The target was a protein from Rubrobacteraceae containing a heavy-metal-associated (HMA) domain. The site addressed by the starting antibody Fv comprised its N-terminus, a strand face with both acidic and hydrophobic side chains, part of a helix and the C-terminal loop. All structures and binding changes described here were computational predictions, not observations.

Target sequence: MPDVTFLVSDFAGAEESEKLERALTRLEFVDLVNVDAEKGLIAVSYEGGEAELGRIESAIEEAGHTAEPSPGADPDVG

Starting Fv: VH: EVQLQQSGPELVKPGASVKISCKTSGYDIILYPTYWVKQSLGKSLEWIGGNLLGLGVTTYKQFFKGKATLTVDKSSSTAYMELRSLTSEDSAVYYCARNGNPYVNAMAFWGQGTSVTVSS VL: DIVMTQSQKFMSTSVGDRVSVTCKSSQNVYNNVAWYQQKPGQSPKALIYSASNRLSGVPDHFTGSGSGTDFTLTISNVQSADLAEYFCQQSRKRPRTFGGGTKLEIK

Predicted structure:
Amino acid sequence: MPDVTFLVSDFAGAEESEKLERALTRLEFVDLVNVDAEKGLIAVSYEGGEAELGRIESAIEEAGHTAEPSPGADPDVG
Amino acid sequence: EVQLQQSGPELVKPGASVKISCKTSGYDIILYPTYWVKQSLGKSLEWIGGNLLGLGVTTYKQFFKGKATLTVDKSSSTAYMELRSLTSEDSAVYYCARNGNPYVNAMAFWGQGTSVTVSS
Amino acid sequence: DIVMTQSQKFMSTSVGDRVSVTCKSSQNVYNNVAWYQQKPGQSPKALIYSASNRLSGVPDHFTGSGSGTDFTLTISNVQSADLAEYFCQQSRKRPRTFGGGTKLEIK
Repeated sequence: MPDVTFLVSDFAGAEESEKLERALTRLEFVDLVNVDAEKGLIAVSYEGGEAELGRIESAIEEAGHTAEPSPGADPDVG
Repeated sequence: EVQLQQSGPELVKPGASVKISCKTSGYDIILYPTYWVKQSLGKSLEWIGGNLLGLGVTTYKQFFKGKATLTVDKSSSTAYMELRSLTSEDSAVYYCARNGNPYVNAMAFWGQGTSVTVSS
Repeated sequence: DIVMTQSQKFMSTSVGDRVSVTCKSSQNVYNNVAWYQQKPGQSPKALIYSASNRLSGVPDHFTGSGSGTDFTLTISNVQSADLAEYFCQQSRKRPRTFGGGTKLEIK
């Protein structure tokens, strides 16, 4: 089960964070969500692969944020 | 560079407890789960569980609930696994590990392993 | 729990040969399978993620294939450095589970 943390540079407040959390938890393959507005982090636990990750990223972008997964040692996938 | 450095070998008696450390460097420990894996001599790898700090949860394979306790000290970037009520069945090499980037769903980074030997 | 079965516990081969290590899951795991190499006395090393993608630095004579329930790691042009044990792992559902391993011996 993949776990991903996104870096998000600007949250407008607690109301926006709650809306995003609800939008992500409505996805049928999402298990857990945590939105940390103070640190600019969105953490998601989900079932699936690249397609499901893409849907999570789209939901974040539709909520008005740029989705940028946390960096790692492996090659940049763009 | 990403590194996971584990504490040294343990020789312990049945019924005792042991606490294994996994000091991480080269990344922020909150951004990546820390997984733990058991490998008994001549046997396969067995996933124990993980600290999912970004999510604020700790997950366990059912068998290891009550046997293992997984914690993290964020200030030292160190993950810990405590094994309690040790028996000879707990003798194994224990690893901590981390996934690659979010698009690479494999445990790409491993500690060197900690040997635990339970003998009377 | 999803059971990952590697029916071949041991395989013996020669340098230059082609070998295939197989892995079956007890239920559909789509492409959520990784392969690991473990040389004697060392930690596991990830080779393949998402069934067929090589990690950075992994030689191209390692090829992963399969989807659903049947997965294969193919080692073409086997080299002496490929002496190791190979494990499949599914990451579709918790708990993550490993296959029993396949030990490759080089003649």

Numbering is sequential along each chain. Binder residues are labelled VH or VL, and unlabelled residues belong to the target. The starting Fv was the first baseline.

## Variant 1

The changes were VH Y32L, Y103N and F109S. VH Tyr32, in CDR-H1, had hydrogen-bonded to the backbone from Ser70 to Gly72. In CDR-H3, VH Tyr103 had packed against Leu53 and Pro69 and hydrogen-bonded to Glu57, while VH Phe109 grazed Ala73. Predicted recognition of the target was poorer. No reliable pose emerged, perhaps because neither replacement reproduced tyrosine's combination of ring and hydroxyl.

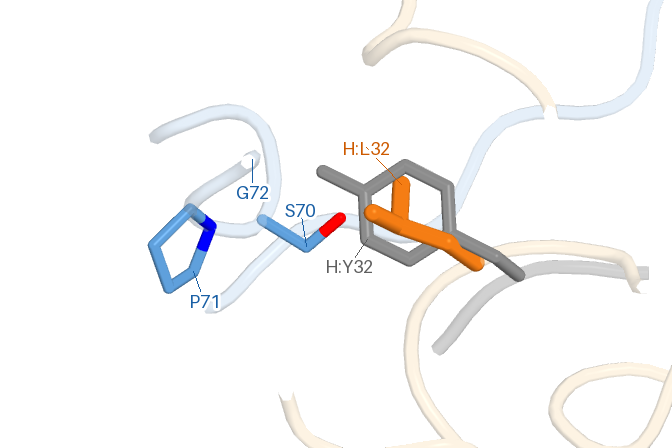
VH Y32L beside Ser70, Pro71 and Gly72, with the old side chain gray, the new one orange and the target's residues blue. These views use one predicted model apiece and draw its polar contacts as dashes; only those that persist from model to model count as bonds in the text.

## Variant 2

VH Y32W and Y103T replaced the same tyrosines, and VH G100H altered a CDR-H3 glycine with no steady target contact. Introduced into the baseline, they produced a large loss in predicted binding. The pose was uncertain. Tryptophan is aromatic but lacks the hydroxyl, and threonine's hydroxyl probably could not reach Glu57.

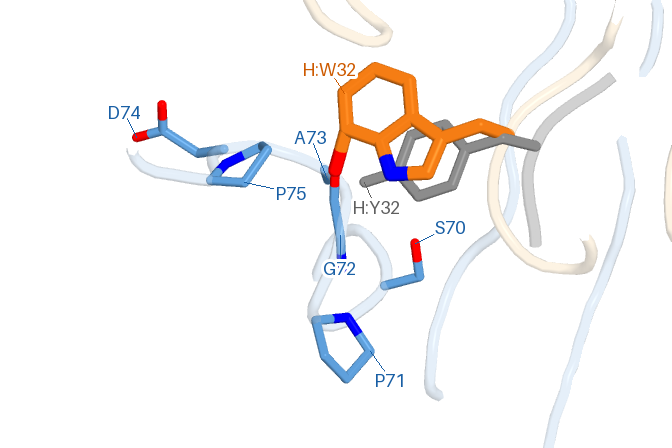
VH Y32W beside the target segment from Ser70 to Pro75.

## Variant 3

VH L55R changed a CDR-H2 leucine that had lain against Leu32, Val33 and Ala43 to Ser45. It came with VH G100Y, V104H and F109Q, at positions with little or no contact. The computed strength of binding shrank sharply. No dependable complex resulted. A charge on the largely hydrophobic strand patch was one plausible cause, and added bulk in CDR-H3 another.

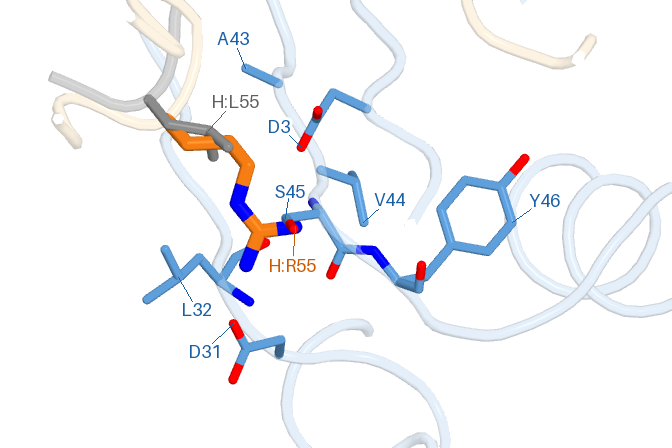
VH L55R, overlaid on the baseline pose, near Asp31, Leu32 and Ala43 to Tyr46.

## Variant 4

VH P33L and Y35T were combined with VL N32Q. VH Pro33 had packed against Asp3, VH Tyr35 had hydrogen-bonded to it, and VL Asn32 had brushed Gly48 and Gly49. The complex was predicted to form much less readily. Its geometry was unresolved, but the shorter threonine may have lost Asp3, and removing proline may have loosened CDR-H1.

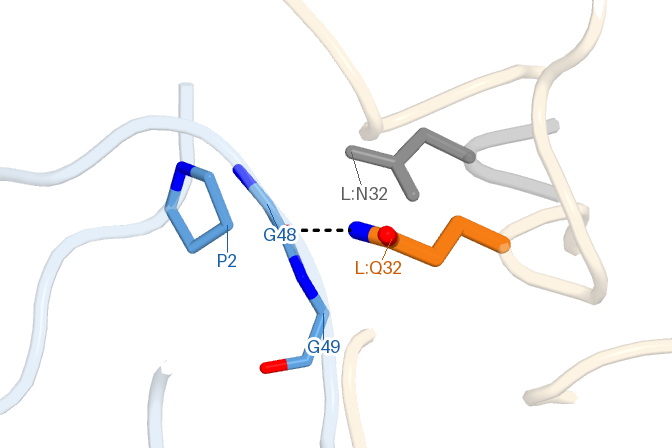
VL N32Q near Pro2, Gly48 and Gly49.

## Variant 5

This variant carried VH L31K and Y103F with VL N32R and K93S. VH Leu31 had rested on Thr5 and Ser70, VH Tyr103 on the helix, and VL Lys93 on Glu47; VL Asn32 had only marginal contacts. The changes greatly weakened modelled binding. No convincing pose remained. Phenylalanine could not hydrogen-bond to Glu57, although the accompanying changes left the cost of that loss unknown.

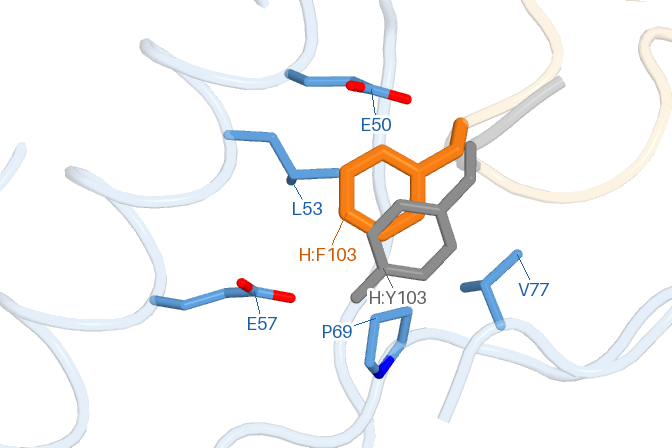
VH Y103F, overlaid on the baseline pose, near Leu53, Glu57 and Pro69.

## Variant 6

VH N101E alone replaced a CDR-H3 asparagine that had packed against Gly72. This variant was predicted to bind far worse. Although its pose was uncertain, repulsion was a reasonable explanation, since the new carboxylate was introduced near a loop bearing Asp74 and Asp76.

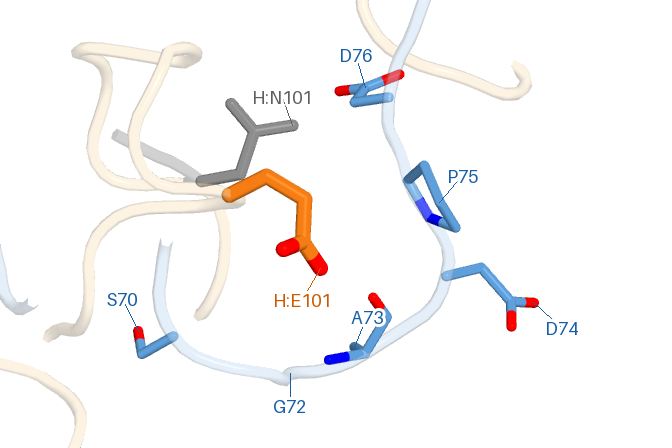
VH N101E beside Gly72, Ala73, Asp74 and Asp76.

## Variant 7

VL N32Y put an aromatic ring in CDR-L1, where asparagine had barely reached Gly48 and Gly49. Recognition of the target was computed to be poorer. No reliable pose was obtained, and the faint original contacts did not explain the loss. Space may have been limited, as the glutamine and arginine tried here were also larger than asparagine.

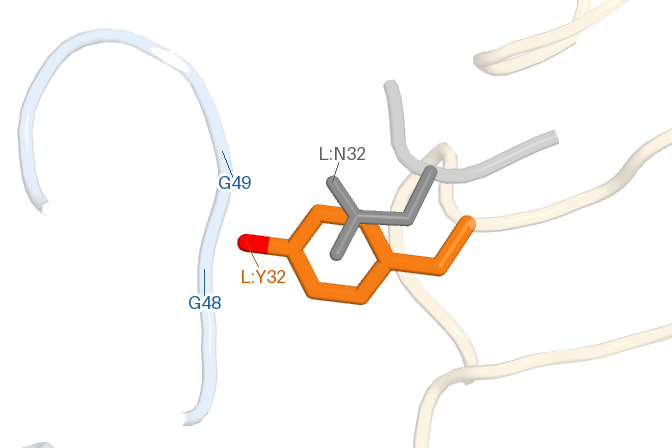
VL N32Y beside Gly48 and Gly49.

## Variant 8

VH Y35D and Y103H replaced the hydrogen-bond partners of Asp3 and Glu57. In CDR-L3, VL K93D changed the lysine against Glu47, and VL R96Y the arginine bonded to the Met1 backbone. Together they produced a large predicted loss in binding. The complex was ill defined. Each new aspartate replaced a residue facing a target carboxylate, making repulsion a likely contributor.

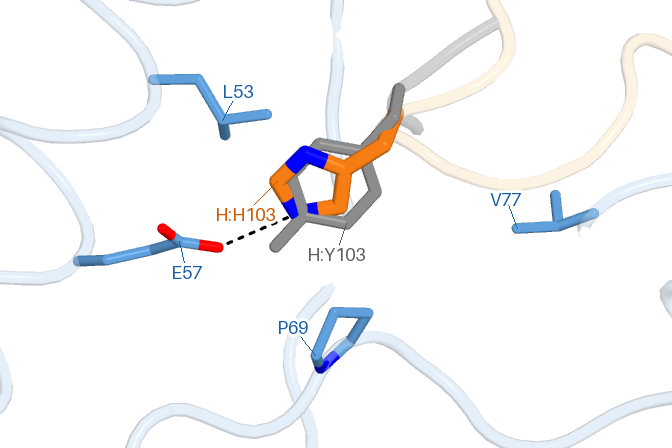
VH Y103H near Leu53, Glu57 and Pro69.

## Variant 9

VH V104T and N105V were joined by VL S56D and R96Y. VH Val104 had no steady contact, VH Asn105 had grazed Pro2, VL Ser56 had grazed Pro75, and VL Arg96 had bonded to the Met1 backbone. The predicted strength of binding grew, and this variant became the baseline.

VL Tyr96 packed against Met1 and Pro2 and hydrogen-bonded to Asp3. VH Val105, Tyr35 and Asn99 also gathered around Met1, whose backbone now bonded to VH Asn99 instead of VL Ser91. Some CDR-H1 packing on Ser70 and Pro71 was lost. VH Thr104 made no steady contact, and VL Asp56 only brushed Asp76. Closer enclosure of the N-terminus probably helped, though no change was isolated and VL R96Y had also been present in variant 8.

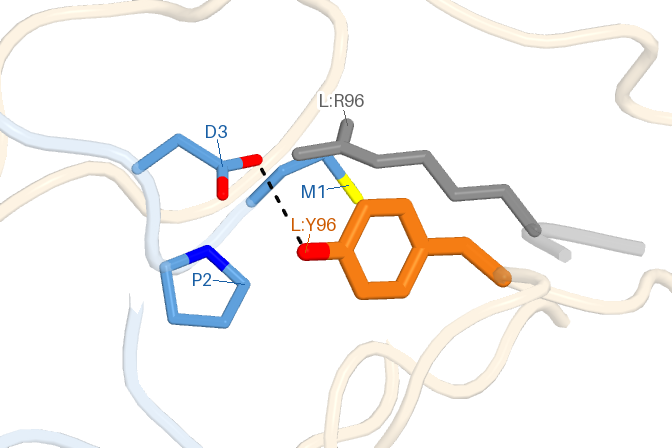
VL R96Y beside Met1, Pro2 and Asp3.

## Variant 10

The changes were VH G54D and L55F with VL Y96S. The VH Gly54 backbone had bonded to Asn34, VH Leu55 had covered Leu32, Val33 and Ala43, and VL Tyr96 had held the N-terminus. The complex was expected to form far less readily. No pose could be trusted. Serine gave up the ring against Met1, while the larger CDR-H2 side chains may have fitted the strand face poorly.

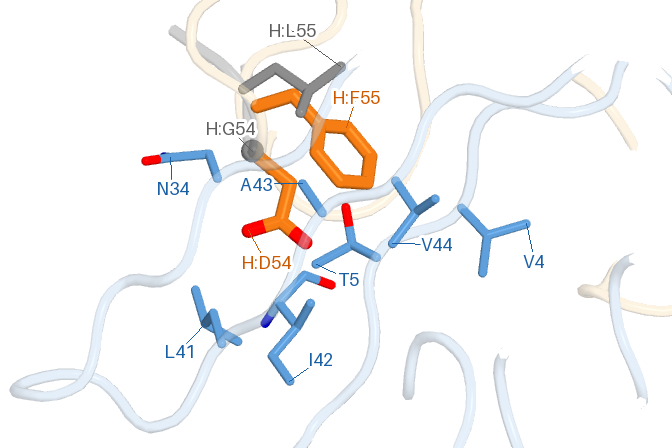
VH L55F and G54D, overlaid on the baseline pose, near Thr5, Asn34, Leu41 and Ala43.

## Variant 11

VH L52K, L55T, G100H and Y103I were made together. VH Leu52 had packed on Asp3, VH Leu55 on the strand patch and VH Tyr103 on the helix, while VH Gly100 had no steady partner. The set severely weakened predicted binding. The pose was unresolved. Any attraction between lysine and Asp3 was perhaps outweighed by reduced packing and the missing hydroxyl for Glu57.

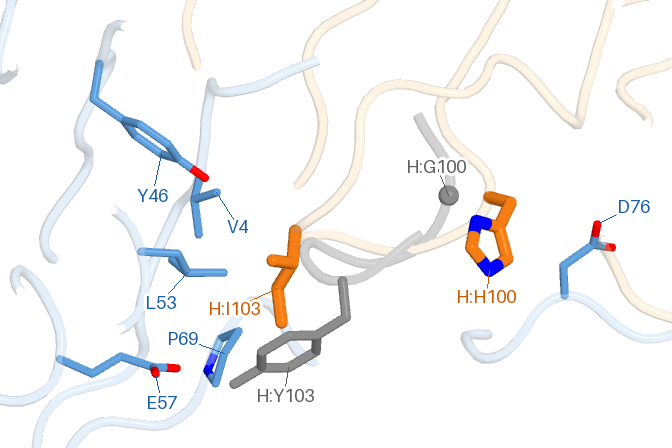
VH Y103I and G100H, overlaid on the baseline pose, near Val4, Leu53, Glu57 and Pro69.

## Variant 12

VH V105N restored the original asparagine where valine had packed against Met1. This variant was predicted to bind better and became the baseline. The amide now hydrogen-bonded to the Met1 backbone. Elsewhere, VH Leu31 gained packing on Leu7 and Ser70, and VL Arg92 formed a salt bridge with Glu52. A polar partner apparently suited the exposed backbone, suggesting that variant 9 had improved despite its valine.

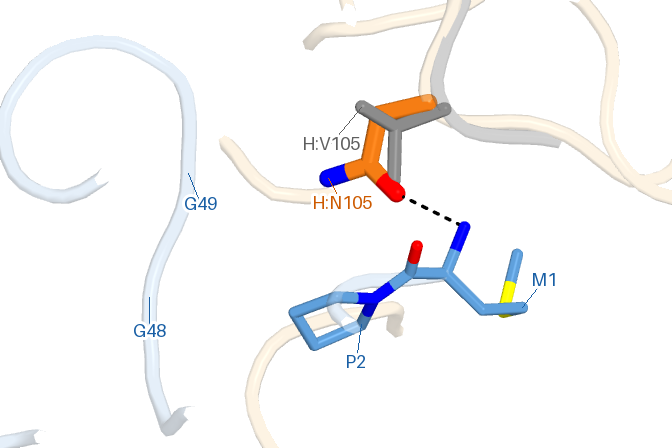
VH V105N near Met1, Pro2, Gly48 and Gly49.

## Variant 13

VH V57Y and A106E accompanied VL L55F and Y96F. VH Val57 had grazed Leu32, VH Ala106 had grazed Met1, VL Leu55 had no steady contact, and VL Tyr96 had engaged Met1 to Asp3. Modelled recognition was much poorer. No secure pose emerged. Losing the hydroxyl directed at Asp3, or crowding Met1 with glutamate, could have contributed.

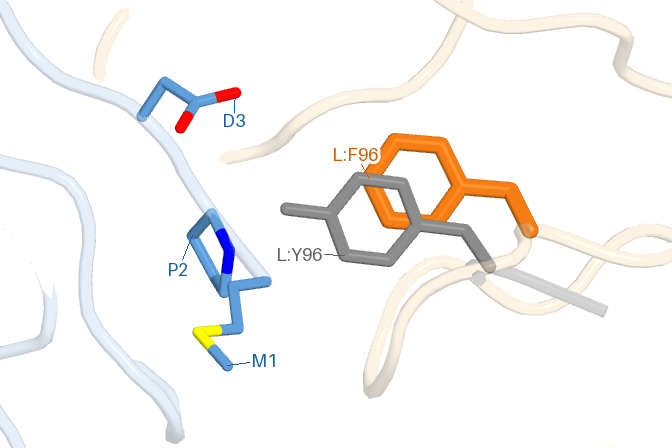
VL Y96F beside Met1, Pro2 and Asp3.

## Variant 14

VH G54S and P102R were combined with VL R92I. VH Gly54 had bonded to Asn34 through its backbone, and VH Pro102 had packed on Val4 and Pro69. VL Arg92 had contacted Gly48 and paired with Glu52. The changes produced a gain in predicted binding and were carried forward.

VH Arg102 packed against Val4, Phe6 and Leu53, formed a salt bridge with Glu57, and hydrogen-bonded to Ser70 and the Glu68 backbone. VH Ser54 kept the Asn34 bond and added packing and a hydrogen bond with Thr5. VL Ile92 retained the Gly48 contacts without the salt bridge, and CDR-H1 lost touch with Ser70. Arginine's long stem and charged tip appeared well matched to a hydrophobic patch with a polar rim, although its contribution was not isolated.

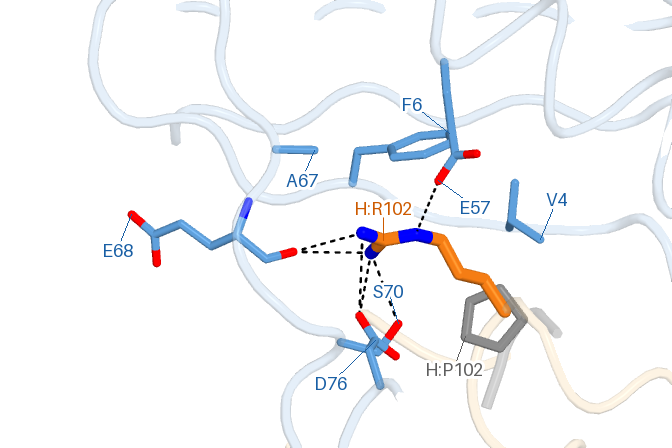
VH P102R among Val4, Phe6, Glu57, Glu68 and Ser70.

## Variant 15

VH R102N replaced that arginine, VL N31F altered a residue with no steady contact, and VL R94V replaced an arginine paired with Asp3 and Asp31 and bonded to Ser45. The computed strength of binding fell steeply. The pose was uncertain, plausibly because neither asparagine nor valine could preserve the salt bridges.

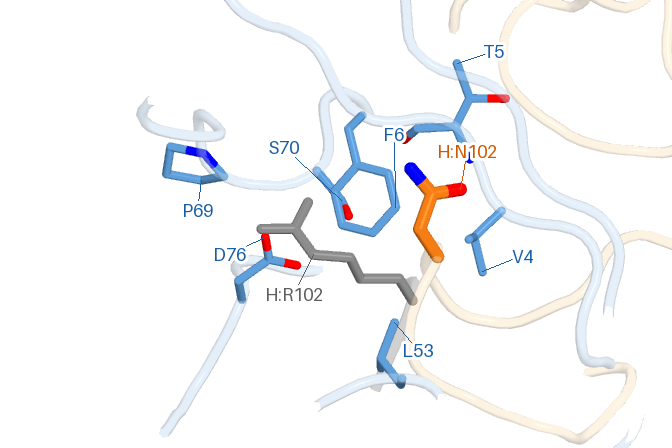
VH R102N, overlaid on the baseline pose, near Val4, Phe6, Leu53 and Ser70.

## The resulting design

Variant 14 was the best design, with a confidently modelled interface and far better predicted binding than the start. It retained VH G54S, P102R and V104T, and VL S56D, R92I and R96Y.

Final Fv: VH: EVQLQQSGPELVKPGASVKISCKTSGYDIILYPTYWVKQSLGKSLEWIGGNLLSLGVTTYKQFFKGKATLTVDKSSSTAYMELRSLTSEDSAVYYCARNGNRYTNAMAFWGQGTSVTVSS VL: DIVMTQSQKFMSTSVGDRVSVTCKSSQNVYNNVAWYQQKPGQSPKALIYSASNRLDGVPDHFTGSGSGTDFTLTISNVQSADLAEYFCQQSIKRPYTFGGGTKLEIK

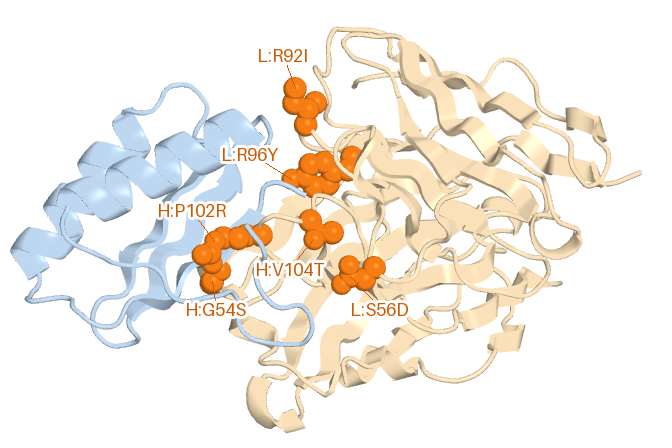
The final complex, with the target pale blue, the binder pale orange and side chains differing from the start as orange spheres.

The predictions favored enclosing the N-terminus, with tyrosines at VH 35 and VL 96 packing on Met1 and bonding to Asp3, and asparagines at VH 99 and 105 meeting the Met1 backbone. Arginines at VL 94 and VH 102 complemented Asp3, Asp31 and Glu57. The favored design also kept leucine at VH 55 on the strand patch, a small hydroxyl side chain at VH 54 by Thr5, and tyrosines at VH 32 and 103 against the C-terminal loop and helix.

The clearest things to avoid were glutamate at VH 101 and tyrosine at VL 32, each unfavorable alone, while valine at VH 105 was inferior to asparagine. Evidence from combined changes also argued, less firmly, against enlarging VH Gly100, replacing the interface tyrosines or salt-bridging arginines at VL 94 and VH 102, and pointing acidic side chains at the target's carboxylates.